# Editing a nanobody against a glutathione S-transferase N-terminal domain

The starting design was a 126-residue nanobody, modelled against the helices and loops of a glutathione S-transferase N-terminal domain-containing protein from Verrucomicrobiota. All structures and binding outcomes here were computed, not measured.

Target sequence: MKERPILYIKAGCPWCQEAQTFFNQHGVDVDILDVNRDKSAMNRMVEISGQTKTPTFEFRDFIVADFDTDEFMAELDEFPEIRIQLGIGDDED

Starting nanobody: EVQLLESGGGLVQPGGSLRLSCAASGFTFSDYRMSWVRQAPGKGPEWVSGIGRRGGRTLYADSVQGRFTISRDNSKNTLYLQMNSLRAEDTAVYYCARIDSDSTYSENILNFEESRGQGTLVTVSS

The predicted pose of the binder on its target:
Amino acid sequence: MKERPILYIKAGCPWCQEAQTFFNQHGVDVDILDVNRDKSAMNRMVEISGQTKTPTFEFRDFIVADFDTDEFMAELDEFPEIRIQLGIGDDED
Amino acid sequence: EVQLLESGGGLVQPGGSLRLSCAASGFTFSDYRMSWVRQAPGKGPEWVSGIGRRGGRTLYADSVQGRFTISRDNSKNTLYLQMNSLRAEDTAVYYCARIDSDSTYSENILNFEESRGQGTLVTVSS
Repeated sequence: MKERPILYIKAGCPWCQEAQTFFNQHGVDVDILDVNRDKSAMNRMVEISGQTKTPTFEFRDFIVADFDTDEFMAELDEFPEIRIQLGIGDDED
Repeated sequence: EVQLLESGGGLVQPGGSLRLSCAASGFTFSDYRMSWVRQAPGKGPEWVSGIGRRGGRTLYADSVQGRFTISRDNSKNTLYLQMNSLRAEDTAVYYCARIDSDSTYSENILNFEESRGQGTLVTVSS
């Protein structure tokens, strides 16, 4: 059973759309939780990240909060095992 | 203490170009995503464009996509908006805003009021 990453979003958030497009382009299947529609998702996001801003990404113990995808990749580059597990290929310029 | 000073507005004919600037002070500019928001007379604020902290990711409202280019120079604490192919409907006061949130449209409005500058007027008229 493959654990799916979670992407915490708010509907209408431009940076959340940028993140969703990025994961789709890289073939990363994420579960989408809208923290404005789902109070338990908001509570979880605050629990794992200490803050309320989206997009926030959770995969196992790898958490990236309040990001654009340049920032996401910078964090991911510090965790090559996670990068491999997500299936994100070669570094992109 | 936080100051955002917009400049570069003016009167321009349709099809013309302007470059807006926003000088930032009183905070660590490179720690914040920045946006341009505009407000036409008698209308509510409209988010126009956003740029990531490093300047590598940019976002645009559909109404300006392909015509406007947002950029920033973190060494000069300055945000820019290059506006090309201007139209009458682009007439508005343009504000830069320190938006460090994931912001929906409603949240952008709230953050805009808290962190906006004085604005610079762009008038597009034949």

With each chain numbered sequentially, the binder's Arg33 (CDR1), Trp47 (framework), Arg57 and Leu59 (both CDR2) gathered around target Pro14 and Trp15. Binder Arg33 and Arg53 formed salt bridges with target Asp66 and Glu71, and Arg57 with target Glu18. CDR3 lay against target Lys10, Lys53 and Thr54. This design served as the current lead, the one to be edited and compared against, until a variant outranked it.

## Variant 1: Glu107Asp

Glu107 in CDR3 formed a salt bridge with target Lys10. With aspartate there, predicted binding was essentially unaffected, and the current lead stayed. The shorter side chain made no steady contact, and binder Trp47 left target Pro14, suggesting that both interactions were dispensable here.

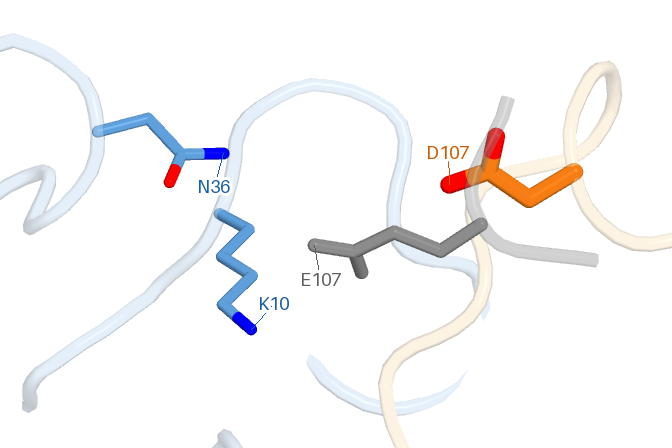
Glu107Asp near target Lys10 and Asn36, with the old side chain gray, the new orange and target residues blue. Dashes in these pictures mark polar contacts in a single prediction; the text goes by what most predictions agree on, which may be fewer bonds.

## Variant 2: Gly52Arg

Arginine replaced Gly52 in CDR2, which grazed target Trp15 and Asp68. The prediction flagged a large drop in affinity. No reliable pose emerged, perhaps because so long a side chain had no room.

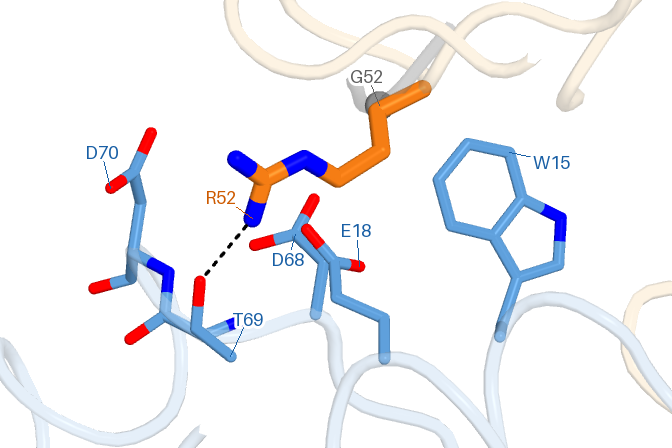
Gly52Arg with target Trp15, Glu18 and Asp68.

## Variant 3: Arg54Tyr and Leu59Tyr

Tyrosines replaced two CDR2 residues: Arg54, which brushed target Asp70 and Ala74, and Leu59, which rested against target Pro14, Trp15 and Glu18. The modelled interface was plausibly far less stable. The binder could not be placed with confidence, and neither edit could be blamed alone.

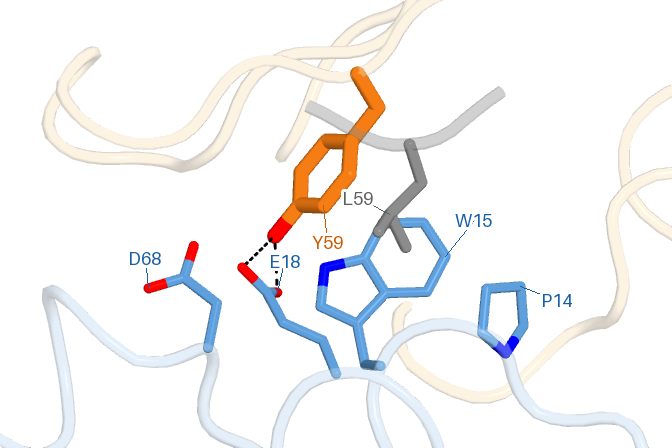
Leu59Tyr with target Pro14, Trp15 and Glu18.

## Variant 4: Asp102Gly

Asp102 in CDR3 paired with target Lys10, touched Lys53 and hydrogen-bonded to Thr54. Predicted affinity after the edit to glycine was about unchanged, so it was not kept. A backbone-to-backbone hydrogen bond with target Thr54 may have offset the lost side chain.

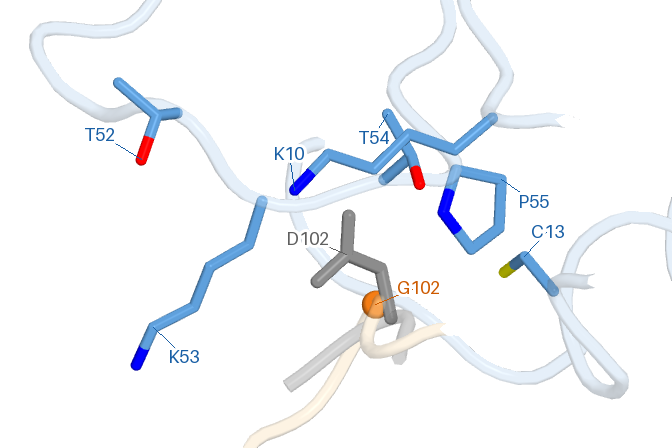
Asp102Gly with target Lys10, Lys53 and Thr54.

## Variant 5: Tyr105Trp

Tyr105 in CDR3 only skimmed target Gly12. With tryptophan, expected binding was much the same, and the current lead stood. The larger ring also just skimmed Gly12, apparently finding no extra surface, while binder Trp47 lost target Pro14.

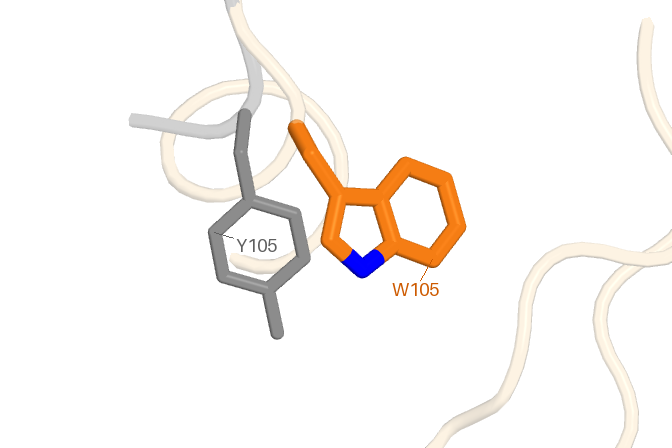
Tyr105Trp, with no target residue close enough to draw.

## Variant 6: Gly56Lys and Asn108Ile

Lysine replaced Gly56 in CDR2, which grazed target Asp70, and isoleucine replaced Asn108 in CDR3, which had no steady contact. Computed affinity rose, and this became the current lead. Lys56 lay against target Asp70, binder Arg54 gained a salt bridge to the same residue, and Ile108 brushed target Pro14. Positive charge beside a carboxylate plausibly helped, although neither edit was tested alone.

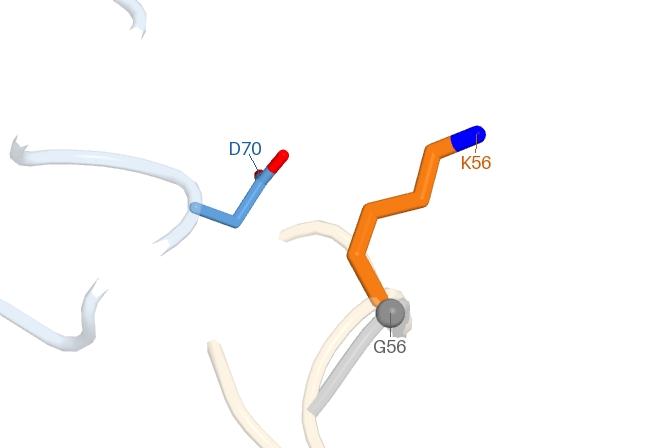
Gly56Lys with target Asp70.

## Variant 7: Gly52Ala and Thr104Arg

Gly52, lightly touching target Trp15 and Asp68, became alanine, while CDR3's Thr104, against target Gly12, became arginine. The interface was predicted to be much less stable. Ala52 pressed on target Trp15 and Asp68, Arg104 met target Ala11 and Gly12, and binder Arg57 lost its packing against target Asp68 and Asp70. Even a methyl group may have crowded CDR2, but either edit could have been responsible.

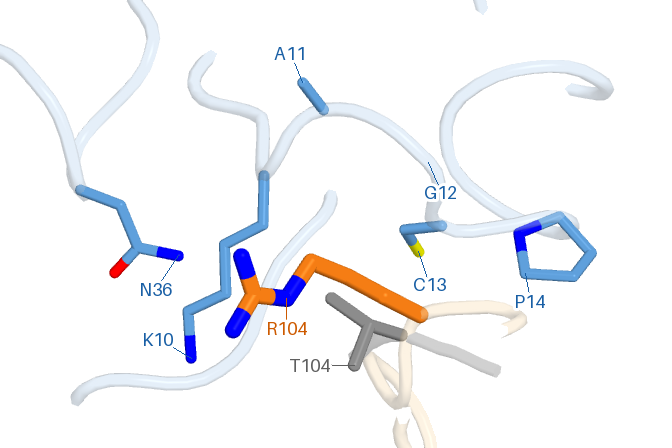
Thr104Arg with target Lys10, Ala11 and Gly12.

## Variant 8: Arg33Val

Arg33 touched target Trp15, hydrogen-bonded to the backbone of Asp66 and Phe67, and formed salt bridges with Asp66 and Glu71. Predicted affinity with valine was reduced. Only the Trp15 contact survived, and the lost polar bonds apparently went uncompensated in this setting.

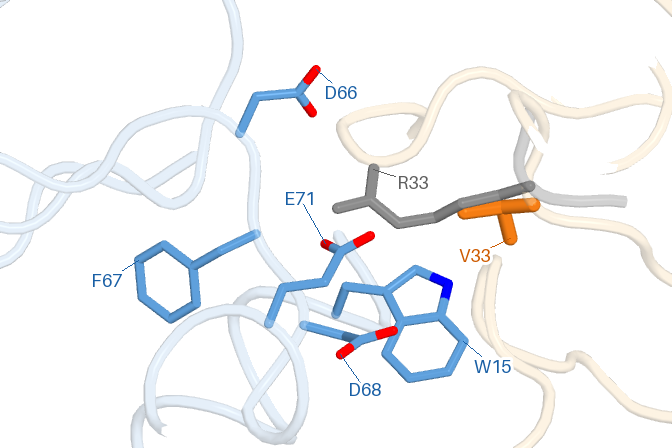
Arg33Val with target Trp15, Asp66, Phe67 and Glu71.

## Variant 9: Asp102Gly

In the current lead, Asp102 merely leaned on target Lys53. With glycine, predicted binding improved, and the edit was carried forward. Gly102 scarcely reached Lys53, but binder Ser103 gained packing and a hydrogen bond to the backbone of target Thr54, while binder Arg33 settled against target Asp66. Unlike in variant 4, the aspartate had no salt bridge to give up, so glycine may have let the loop adjust at little cost.

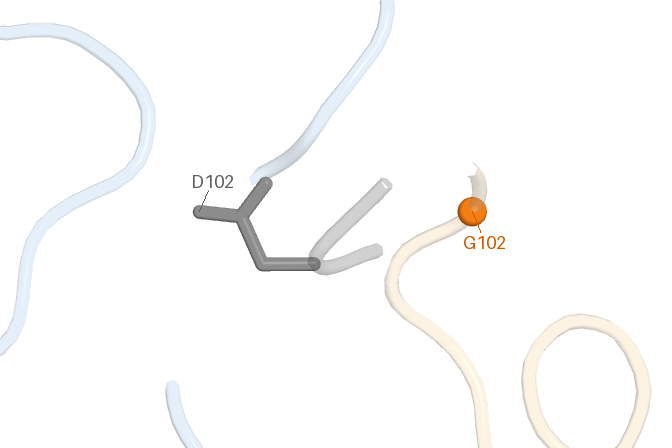
Asp102Gly, with the old binder laid onto the new pose and no target residue close enough to draw.

## Variant 10: Arg57Ser and Ser103Tyr

Serine replaced Arg57, which lay across target Trp15 and Asp68, paired with Glu18 and hydrogen-bonded to Thr69. Tyrosine replaced Ser103, which touched target Lys53 and bonded to Thr54. The calculation flagged lower affinity. Ser57 hydrogen-bonded to target Trp15 and Glu18, and Tyr103 to target Asp66, but these bonds seemingly did not repay the lost salt bridge and Thr54 contacts.

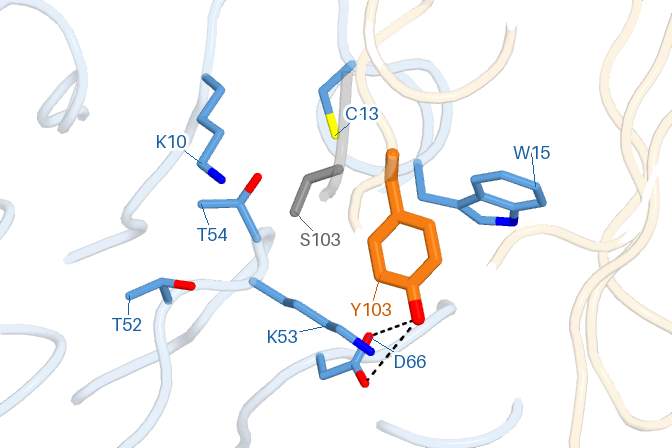
Ser103Tyr with target Lys53, Thr54 and Asp66.

## Variant 11: Ser103Ala

Alanine removed the hydroxyl of Ser103, a hydrogen-bond partner of target Thr54. The modelled interface was plausibly less stable. Ala103 only grazed target Cys13 and Pro14. Binder Asp100 gained a salt bridge with target Lys53, but the Thr54 bonds were probably worth more.

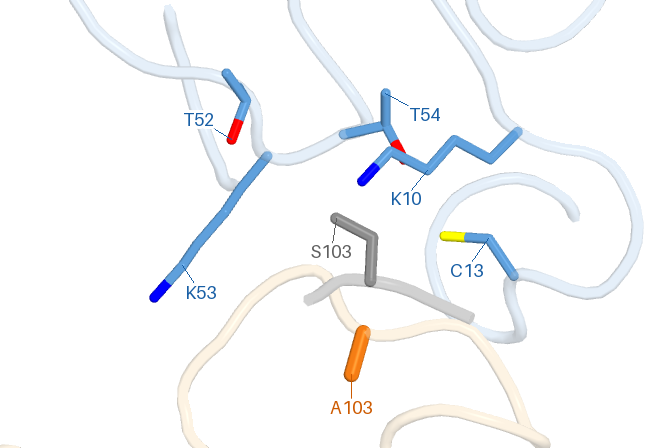
Ser103Ala with target Cys13, Lys53 and Thr54.

## Variant 12: Arg33Val and Arg57Ser

Valine and serine replaced two arginines flanking target Trp15, which paired with target Asp66 and Glu18 respectively. Expected affinity was greatly reduced. No dependable pose remained, so contacts could not explain the loss.

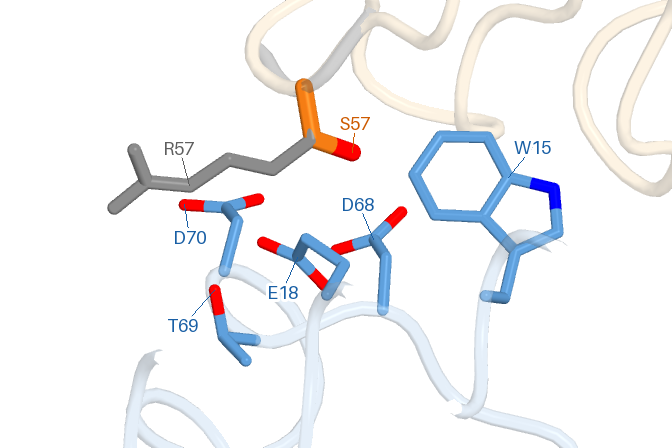
Arg57Ser laid onto the earlier design's pose, with target Trp15, Glu18 and Thr69.

## Variant 13: Leu59Met

Leu59 nestled against target Pro14, Trp15 and Glu18. With methionine, predicted binding suffered badly. Met59 reached the same residues, but binder Trp47 and Ser103 lost their packing against target Pro14 and Thr54 respectively. Leucine's branched shape may have seated the binder in a way that hydrophobicity alone could not.

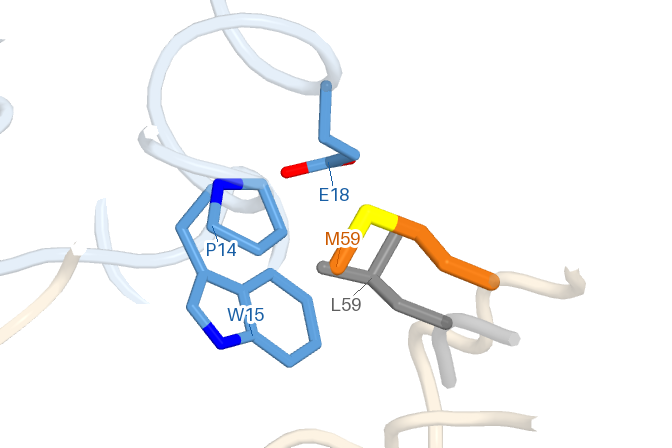
Leu59Met with target Pro14, Trp15 and Glu18.

## Variant 14: Arg33Val

Valine again replaced Arg33, which now engaged target Trp15, Asp66 and Phe67 but not Glu71. Computed affinity went up, making this the current lead. Val33 touched only Trp15, while binder Arg53 lost packing against target Glu71 and approached the like-charged target Lys53.

These contacts did not explain the gain. Only Gly102 distinguished this design from variant 8, so a rearranged CDR3 may have made the arginine expendable. The result also implicated Arg57Ser in the loss of variant 12.

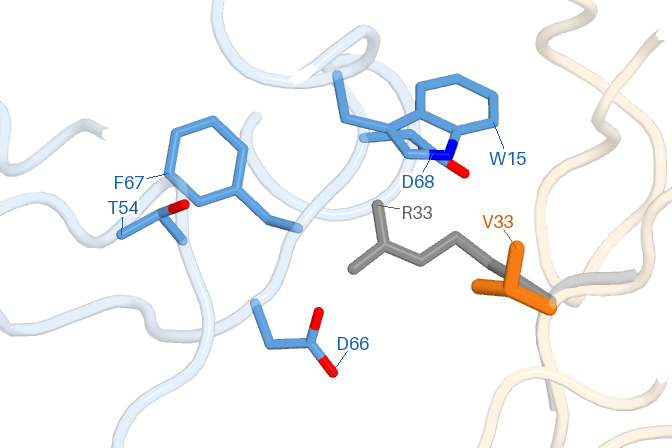
Arg33Val with target Trp15, Asp66 and Phe67.

## Variant 15: Arg57Asn and Thr104His

Asparagine replaced Arg57, which spanned target Trp15, Glu18 and Asp68 through Asp70. Histidine replaced Thr104, which sat against target Lys10, Gly12 and Cys13. The predicted interface was far less stable. The pose was uncertain, and although losing Arg57's reach and charge was a likely cause, histidine may have contributed.

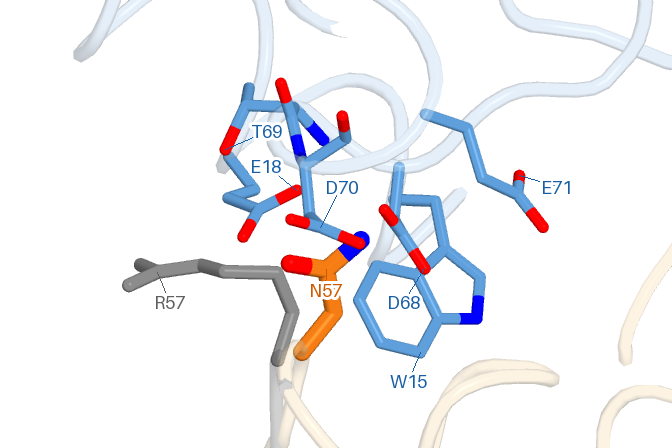
Arg57Asn laid onto the earlier design's pose, with target Trp15, Glu18 and Asp68.

## Variant 16: Tyr105Thr

Tyr105 now covered target Gly12 and Pro14, with a backbone-to-backbone hydrogen bond to Gly12. Predicted affinity with threonine was roughly unchanged, and the current lead stayed. Thr105 kept that bond and the Pro14 contact, suggesting that the ring was unnecessary.

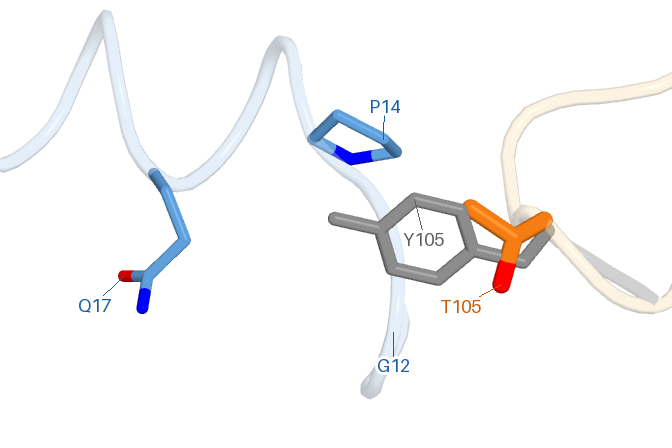
Tyr105Thr with target Gly12, Pro14 and Gln17.

## Variant 17: Tyr105Asp

Aspartate replaced the same tyrosine over target Gly12 and Pro14. Modelled binding suffered greatly. The backbone bond persisted, but the packing vanished, as did a hydrogen bond between binder Asp100 and target Lys53. A carboxylate probably suited this nonpolar patch poorly.

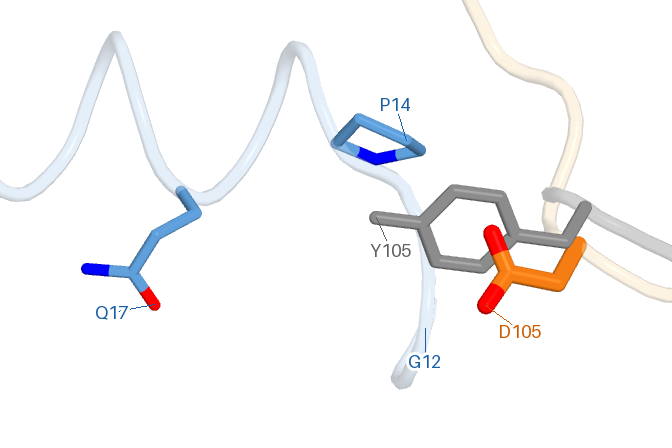
Tyr105Asp with target Gly12, Pro14 and Gln17.

## Variant 18: Tyr105Leu

Leucine took the place of Tyr105 against target Gly12 and Pro14. The prediction flagged a steep fall in affinity. Leu105 kept the same contacts as threonine had, leaving the difference unexplained.

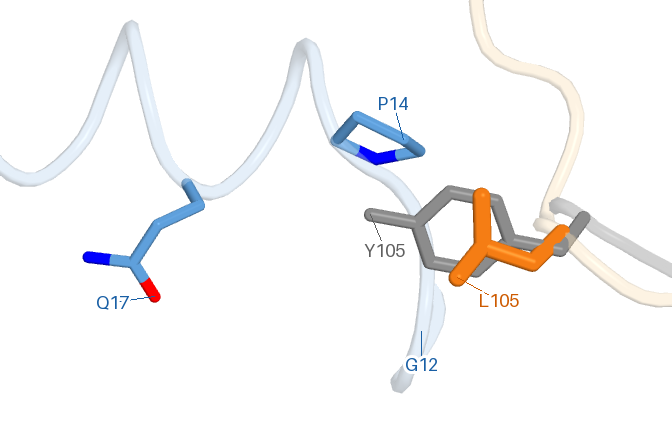
Tyr105Leu with target Gly12, Pro14 and Gln17.

## What the target wants from a binder

The best design was variant 14, carrying Arg33Val, Gly56Lys, Asp102Gly and Asn108Ile. Its interface was confidently modelled, and its predicted binding ranked far above that of the start.

Final sequence: EVQLLESGGGLVQPGGSLRLSCAASGFTFSDYVMSWVRQAPGKGPEWVSGIGRRGKRTLYADSVQGRFTISRDNSKNTLYLQMNSLRAEDTAVYYCARIDSGSTYSEIILNFEESRGQGTLVTVSS

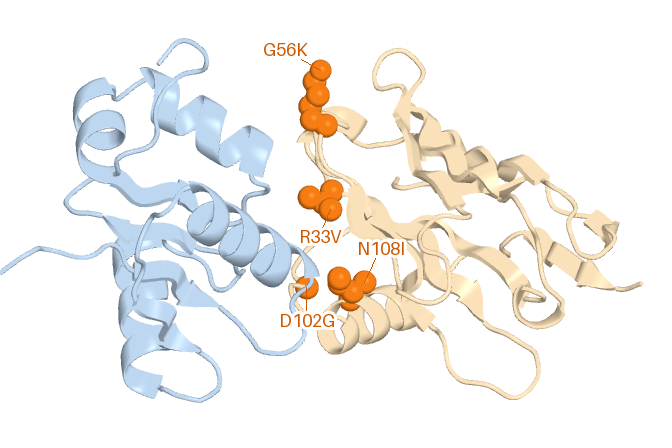
The final complex, with the target pale blue, the binder pale orange and side chains that differ from the start as orange spheres.

The predictions favored a closely fitted, positively charged CDR2. Binder Leu59 covered target Pro14 and Trp15, Arg57 combined packing with a salt bridge to target Glu18, and Arg53, Arg54 and Lys56 faced the target's acidic Asp66, Asp70 and Glu71. In CDR3, they favored the Ser103 hydroxyl against target Thr54, and tyrosine or threonine at 105 against target Pro14.

They disfavored methionine at binder position 59 and aspartate or leucine at 105. Every variant that enlarged Gly52 or replaced Arg57 also ranked lower, though most carried a second edit. Two preferences depended on context: glycine at 102 was favored only after the edits at 56 and 108, and valine at 33 only once that glycine was in place.